The target was RNA 2',3'-cyclic phosphodiesterase from Archaea.

Target sequence: MPRSFIAIEANEEVRNSLNEVQKELEQTGADLKLVRSENIHMTLRFLGDISEDRVGLFEDVINKASKTDPFQIRVKGLGVFPDPGFIRVVWAGVSEGSEKVTSLRREVDKELDKINHPPDDKEFTPHFTIARVKSGKAKSEINSIVENKSDEEWGIVKVDRIELKESELTSKGPIYTTLEKAELG

Starting minibinder: GYKVERFDSLEDGIEKALDIIEEYLENLENYDDYDLFIKIKDEDGDELYILVFTKQNPEDYGKIDVEYDGEFKQFDDFEDTKEWIKENVR

Predicted starting complex, target first:
Amino acid sequence: MPRSFIAIEANEEVRNSLNEVQKELEQTGADLKLVRSENIHMTLRFLGDISEDRVGLFEDVINKASKTDPFQIRVKGLGVFPDPGFIRVVWAGVSEGSEKVTSLRREVDKELDKINHPPDDKEFTPHFTIARVKSGKAKSEINSIVENKSDEEWGIVKVDRIELKESELTSKGPIYTTLEKAELG
Amino acid sequence: GYKVERFDSLEDGIEKALDIIEEYLENLENYDDYDLFIKIKDEDGDELYILVFTKQNPEDYGKIDVEYDGEFKQFDDFEDTKEWIKENVR
């Protein structure tokens, strides 16, 4: 069964800006697995394993949830998950437009509820993952970069579509396939 | 959000965390949305961190990361995690 998620893609401007941050992260000597430029995205909702029989239902979800006007987001700052004392993910945040992303996630959740997909009431933080951290090596250096770039802007993304994606885990990281695109509007 | 709970002892807090982790791992296919993160702070301010990976992190699915006093480990199962925590935390 494909492991699937609903996502907003980054653009070239944001990917190029974040590639420069990834180079700085590498220079720390931290034990990192960098997200490939083409894979940098915002996950709007993980769906888990969905059967091929049900893919059509999830395509309908994104098509119905996309009946809202396009909007812009400003990609800004850096953060870590789950905690600065225990870093496993480094991500770029969203300033302007964050509430509109959250509203779009809420529309997706509403449509998922109609097909009886399990609800998710966990806190949603809009972000673009740029690196996964595999150990505690150079933790203080990572935190310093995150703090120093808290006001740095990475670009503006026009959110005009959402995508249903499938991931396949390989020894060299995930490979993503787009199953369906839904244009906003 | 985060839920905060206070305990009479570090041991009580650890036992509660272990119960939560065990339930997550036994029902991992049903808890497929987000990793489980637990932070326990003792009276001295030392912190125990635990992260159970779910389907959001397919490379580490079902694994448990633990960090305490600058030492971290990744485990493949609950019993090894429990044993390490009980031997190394306090």

All structures and effects on binding described here were predicted by computation, and none was measured.

## Variant 1: Val66

Editing binder valine 66 to glutamate decreased predicted affinity relative to the starting design, which remained the reference. Val66, on strand 4, had only grazed target Phe86, yet the variant could not be placed reliably on the target. So slight a contact hardly explains this, though a charged residue with lower strand propensity may have unsettled the binder's sheet.

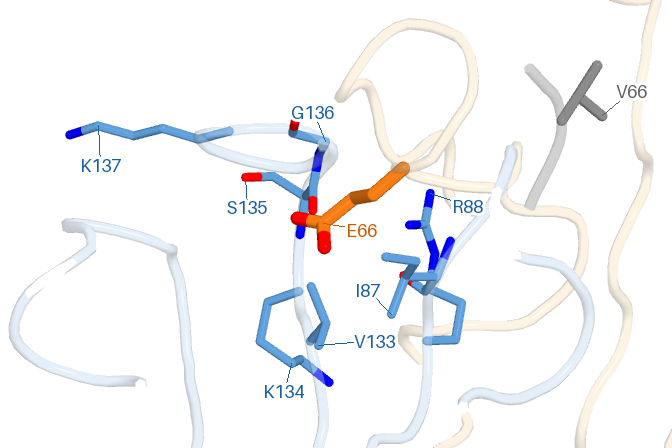
Valine 66 to glutamate, overlaid on the reference pose near target Arg88 and Lys134, with the old side chain gray, the new one orange and target residues blue. Dashes in these pictures mark polar contacts in a single prediction; the text goes by what most predictions agree on, which may be fewer bonds.

## Variant 2: Pro58 and Glu59

Two loop edits, proline 58 to isoleucine and glutamate 59 to methionine, were together predicted to impair binding. Pro58 had rested against target Arg3 and Leu169, while Glu59 formed a salt bridge with target Lys33 and also touched Leu169. The variant had no dependable binding mode. Lost charge or altered loop shape could have been responsible, and neither edit was kept.

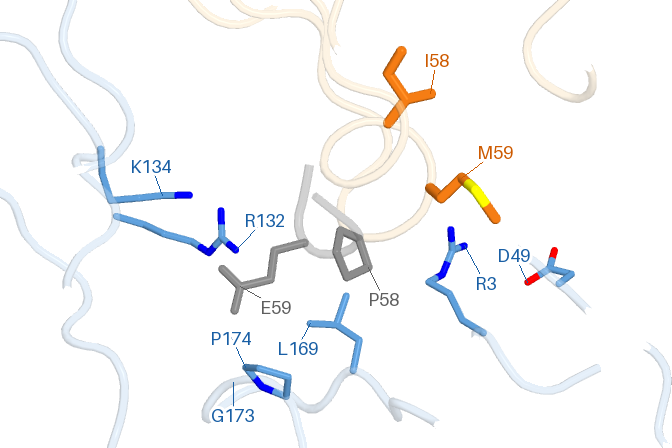
Proline 58 to isoleucine and glutamate 59 to methionine, overlaid on the reference pose near target Arg3, Arg132 and Leu169.

## Variant 3: Lys39 and Tyr49

Changing lysine 39 to histidine and tyrosine 49 to histidine lowered predicted affinity. From binder strands 2 and 3, both original residues had reached target Asp83, Lys39 through a salt bridge and Tyr49 through a hydrogen bond. Tyr49 also lay against target Gly85 and Phe86. Histidine is shorter than either and mostly neutral, which may explain why the variant's placement was uncertain. Both edits were dropped.

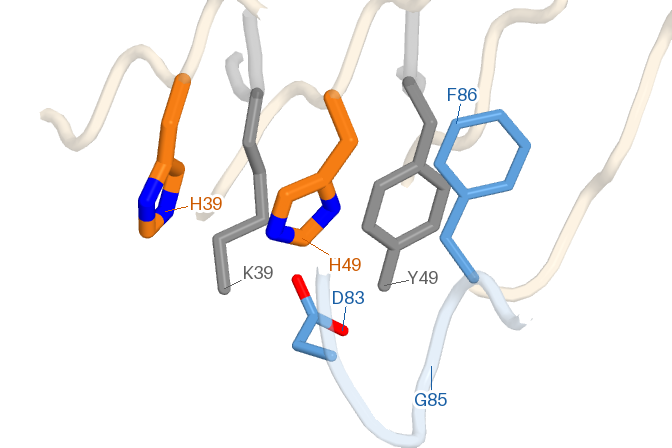
Lysine 39 to histidine and tyrosine 49 to histidine, beside target Asp83, Gly85 and Phe86.

## Variant 4: Glu59 and Phe72

Glutamate 59 to methionine, paired with phenylalanine 72 to leucine, decreased predicted affinity and left the reference unchanged. Methionine could not reproduce the salt bridge to target Lys33, whereas Phe72, on strand 5, had merely brushed target Arg88. No well-defined complex emerged. Met59 was shared with variant 2, but neither variant isolated its effect.

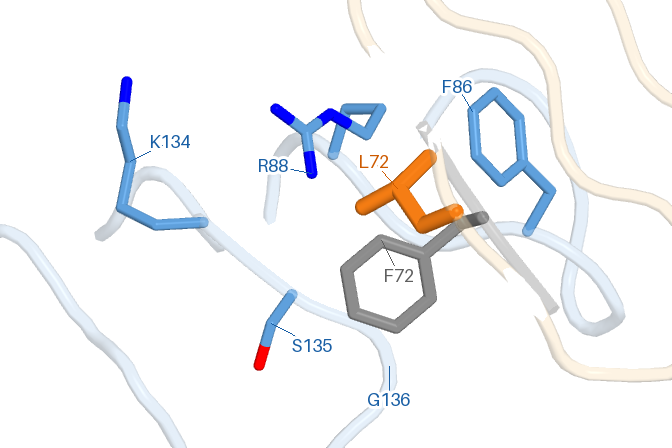
Phenylalanine 72 to leucine, near target Phe86, Arg88 and Ser135.

## Variant 5: Pro58

Proline 58 to glutamate increased predicted affinity, and this variant became the reference. Where proline had touched target Arg3 and Leu169, glutamate lay against target Arg132 and formed a salt bridge with it, suggesting that an acid suited this basic patch.

The binder also shifted. Its Asp33 paired with target Arg105 and its Gln56 met target Arg3 and Gly48, while its Tyr34 lost contact with target Asp120.

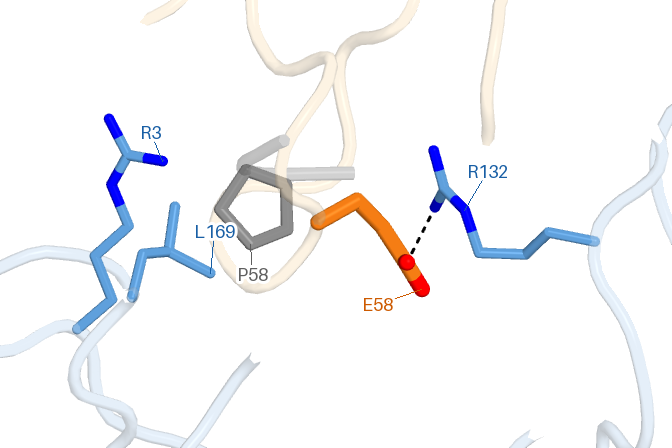
Proline 58 to glutamate, with target Arg3, Arg132 and Leu169.

## Variant 6: Phe37

On strand 2, phenylalanine 37 to tryptophan was predicted to impair binding and was discarded. Phe37 had contacted target Pro82, Asp83 and Phe86, but tryptophan no longer met Phe86. The salt bridge from binder Lys39 to Asp83 also disappeared, as did backbone hydrogen bonds to target Glu123 and Arg3. The larger ring probably fitted this target loop less closely.

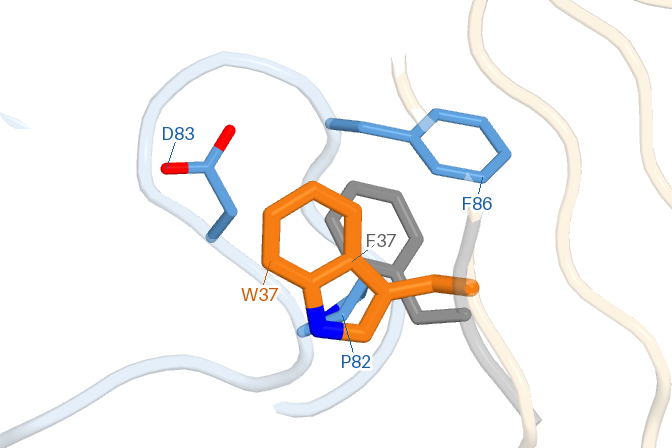
Phenylalanine 37 to tryptophan, beside target Pro82, Asp83 and Phe86.

## Variant 7: Leu51

With leucine 51 to valine, predicted affinity decreased sharply, so leucine stayed. From strand 3, Leu51 had nestled against target Pro82, Phe86 and Arg88, and the valine variant had no reliable docking position. Valine is also hydrophobic and suits strands, so its shorter reach was the likelier problem.

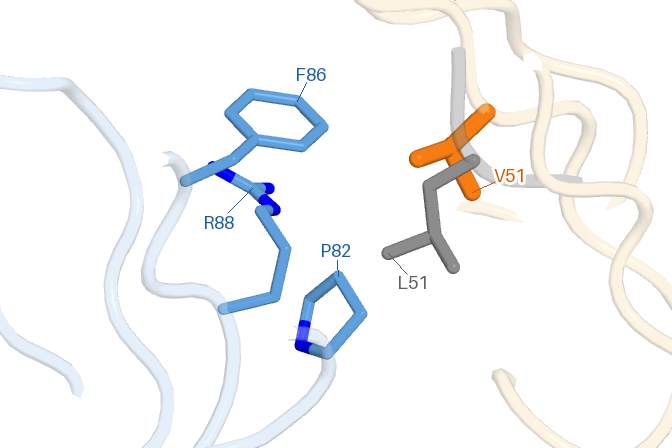
Leucine 51 to valine, with target Pro82, Phe86 and Arg88.

## Variant 8: Glu59

Glutamate 59 to tryptophan left predicted affinity essentially unchanged and was not adopted. The salt bridge to target Lys33 gave way to packing against Lys33, Leu169, Gly173 and Pro174. The binder moved, gaining backbone hydrogen bonds to target Lys122 and Arg3 but losing other contacts, including the salt bridge to target Arg105. Broader packing may have offset the missing charge.

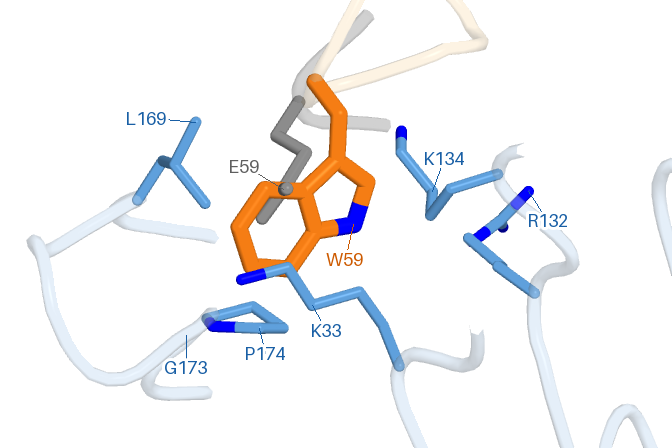
Glutamate 59 to tryptophan, near target Lys33, Leu169, Gly173 and Pro174.

## Variant 9: Tyr24 and Glu47

Tyrosine 24 to phenylalanine and glutamate 47 to phenylalanine were jointly predicted to improve binding, and both were carried forward. Position 24, on helix 1, lost its hydrogen bond to target Lys122, and position 47, on strand 3, had no persistent target contact before or after.

The binder repositioned, bringing its Lys39 against target Asp83 and its Lys55 and Glu58 to target Arg3, while its Leu51 and Gln56 lost some packing. Glu47 had been near Asp83 in the starting design, so reduced repulsion was possible, but neither edit could be credited alone.

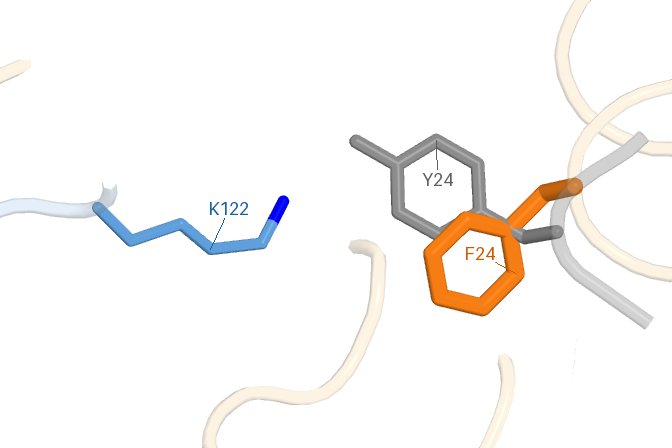
Tyrosine 24 to phenylalanine, with target Lys122.

## Variant 10: Tyr34 and Glu67

Combining tyrosine 34 to isoleucine with glutamate 67 to phenylalanine decreased predicted affinity, and the reference stood. Ile34, on strand 2, still touched target Asp120 and Lys122, and Phe67, on strand 4, still touched target Phe86. Elsewhere, binder Tyr49 and Asp60 gained contacts with target Asp83 and Arg88 respectively, while binder Phe37 left Phe86 and Glu58 lost its packing against target Arg3. These mixed changes offered no clear cause.

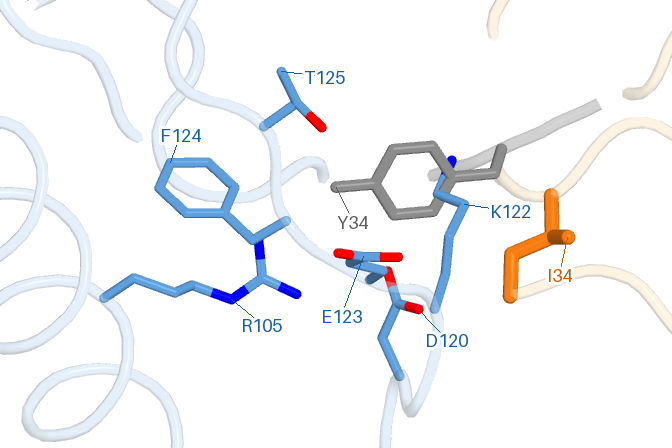
Tyrosine 34 to isoleucine, near target Arg105, Asp120 and Lys122.

## Variant 11: Tyr49

Tyrosine 49 to leucine was predicted to impair binding severely and was rejected. In the reference, Tyr49 covered target Gly85 and Phe86, and with leucine the complex became ill-defined. A broad, flat ring probably suited the exposed glycine backbone and its aromatic neighbour better than a branched chain did. Histidine's smaller, more polar ring might have fallen short in variant 3 too.

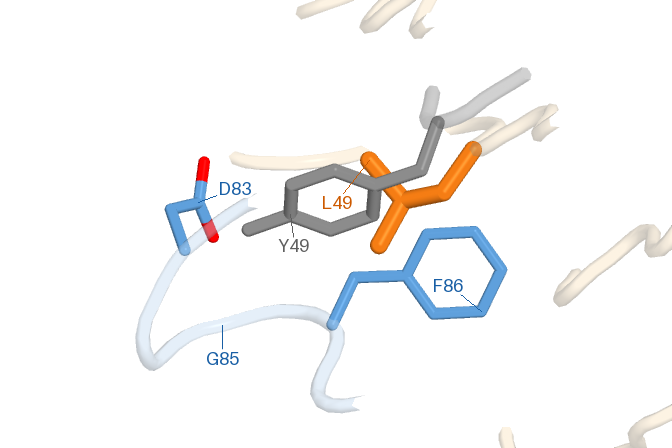
Tyrosine 49 to leucine, beside target Asp83, Gly85 and Phe86.

## Variant 12: Leu28

Leucine 28 to isoleucine raised predicted affinity and joined the reference. Neither side chain at this helix 1 position made lasting contact with the target, so the contacts did not explain the gain.

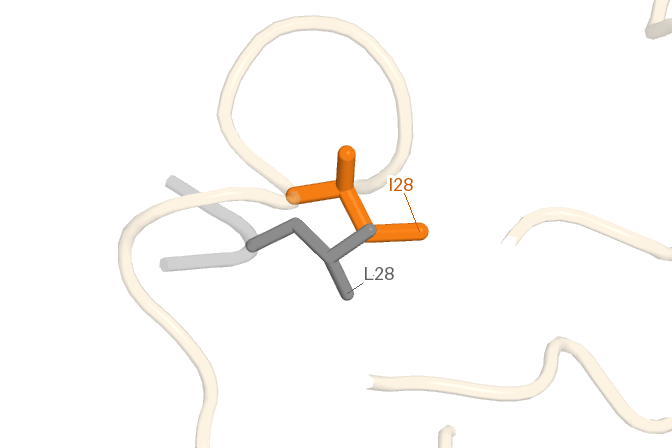
Leucine 28 to isoleucine, with no target residue near enough to show.

## Variant 13: Glu71

On strand 5, glutamate 71 to lysine was predicted to improve binding and was retained. Neither residue consistently touched the target. Binder Asp32 gained a backbone hydrogen bond to target Arg3, while binder Gln56, Glu59 and Phe72 lost packing against target Phe46, Leu169 and Arg88 respectively. The charge reversal presumably acted indirectly.

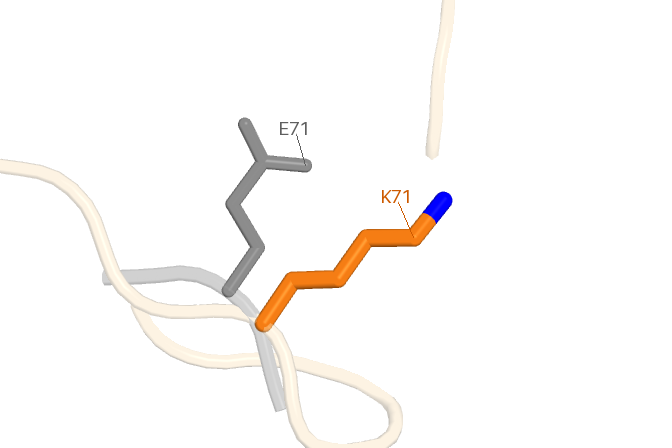
Glutamate 71 to lysine, with no target residue within drawing range.

## Variant 14: Phe47 and Glu58

Reverting phenylalanine 47 to glutamate and glutamate 58 to proline caused a large decrease in predicted affinity, so Phe47 and Glu58 stayed. Proline kept the contact with target Leu169 but lacked the salt bridge that Glu58 by then made with target Arg3. Position 47 still had no stable target contact.

Binder Tyr2 also left target Phe81 and Pro82, and binder Asp33 lost its salt bridge to target Lys122, although binder Asn57 gained a hydrogen bond to target Arg132. The result agreed with variant 5 in favoring Glu58, but each reversion's share was unknown.

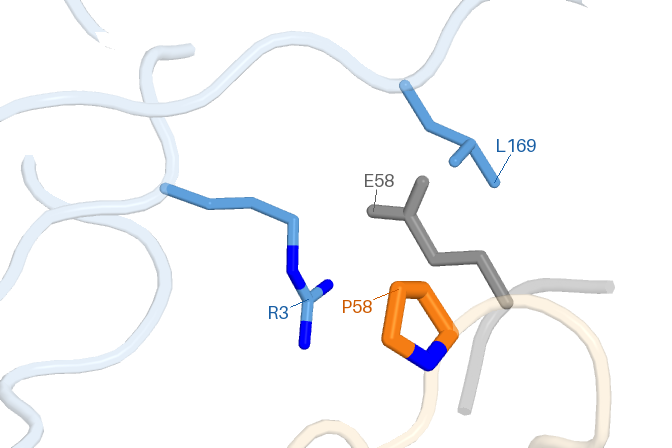
Glutamate 58 to proline, with target Arg3 and Leu169.

## Variant 15: Asp77

Aspartate 77 to asparagine made no appreciable difference to predicted affinity and was not kept. This binder loop position had no sustained target contact with either residue, consistent with its charge mattering little.

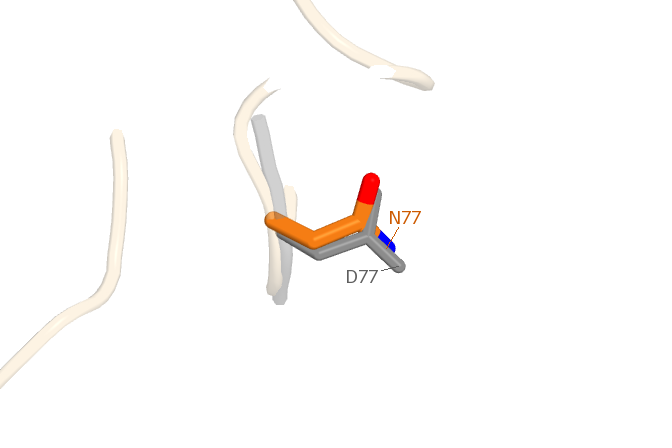
Aspartate 77 to asparagine, with no target residue close enough to appear.

## Variant 16: Glu59

Shortening glutamate 59 to aspartate decreased predicted affinity, and glutamate was retained. Glu59 had formed salt bridges with target Lys33 and Lys134, whereas aspartate reached only Lys33. The extra methylene probably let glutamate span both lysines, and aspartate brought none of the compensating packing seen with tryptophan.

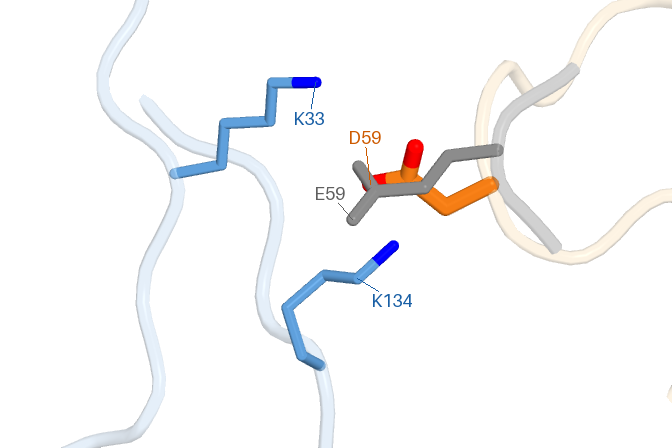
Glutamate 59 to aspartate, with target Lys33 and Lys134.

## The resulting design

Variant 13 was the best overall, with a confidently modelled interface and much higher predicted affinity than the start. It carried tyrosine 24 to phenylalanine, leucine 28 to isoleucine, glutamate 47 to phenylalanine, proline 58 to glutamate and glutamate 71 to lysine.

Final sequence: GYKVERFDSLEDGIEKALDIIEEFLENIENYDDYDLFIKIKDEDGDFLYILVFTKQNEEDYGKIDVEYDGKFKQFDDFEDTKEWIKENVR

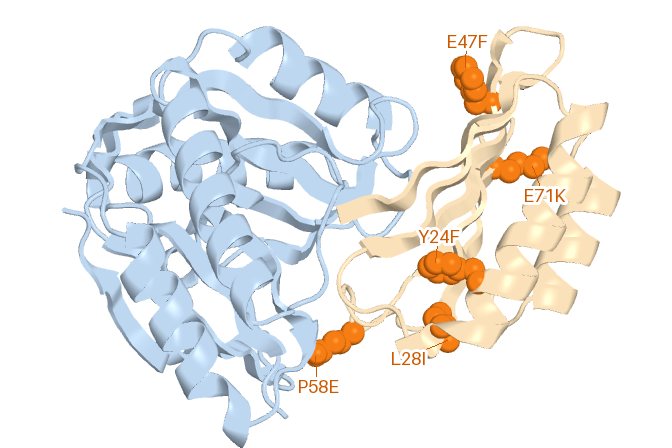
The whole final complex, with the target pale blue, the binder pale orange and side chains that differ from the start as orange spheres.

The predictions favored a closely fitted hydrophobic sheet face against the target loop from Pro82 to Phe86. On the binder, that meant phenylalanine at 37, tyrosine at 49 and leucine at 51, with Lys39 alongside to pair with target Asp83.

Around that patch, they favored acids facing the target's basic residues. Binder Glu58 paired with target Arg3, and Glu59 with target Lys33 and Lys134, although tryptophan was tolerated at 59 in an earlier reference. Binder Asp60, Asp65 and Glu67 paired with target Lys134, Arg88 and Lys139 respectively, but were never tested individually. Binder Ile28, Lys71 and the Phe24 and Phe47 pair were favored without steady target contacts of their own.

The predictions argued most strongly against shortening Leu51, replacing the Tyr49 ring with leucine, or restoring Glu47 and Pro58 together. They also disfavored enlarging Phe37, shortening Glu59 and placing an acid at binder position 66.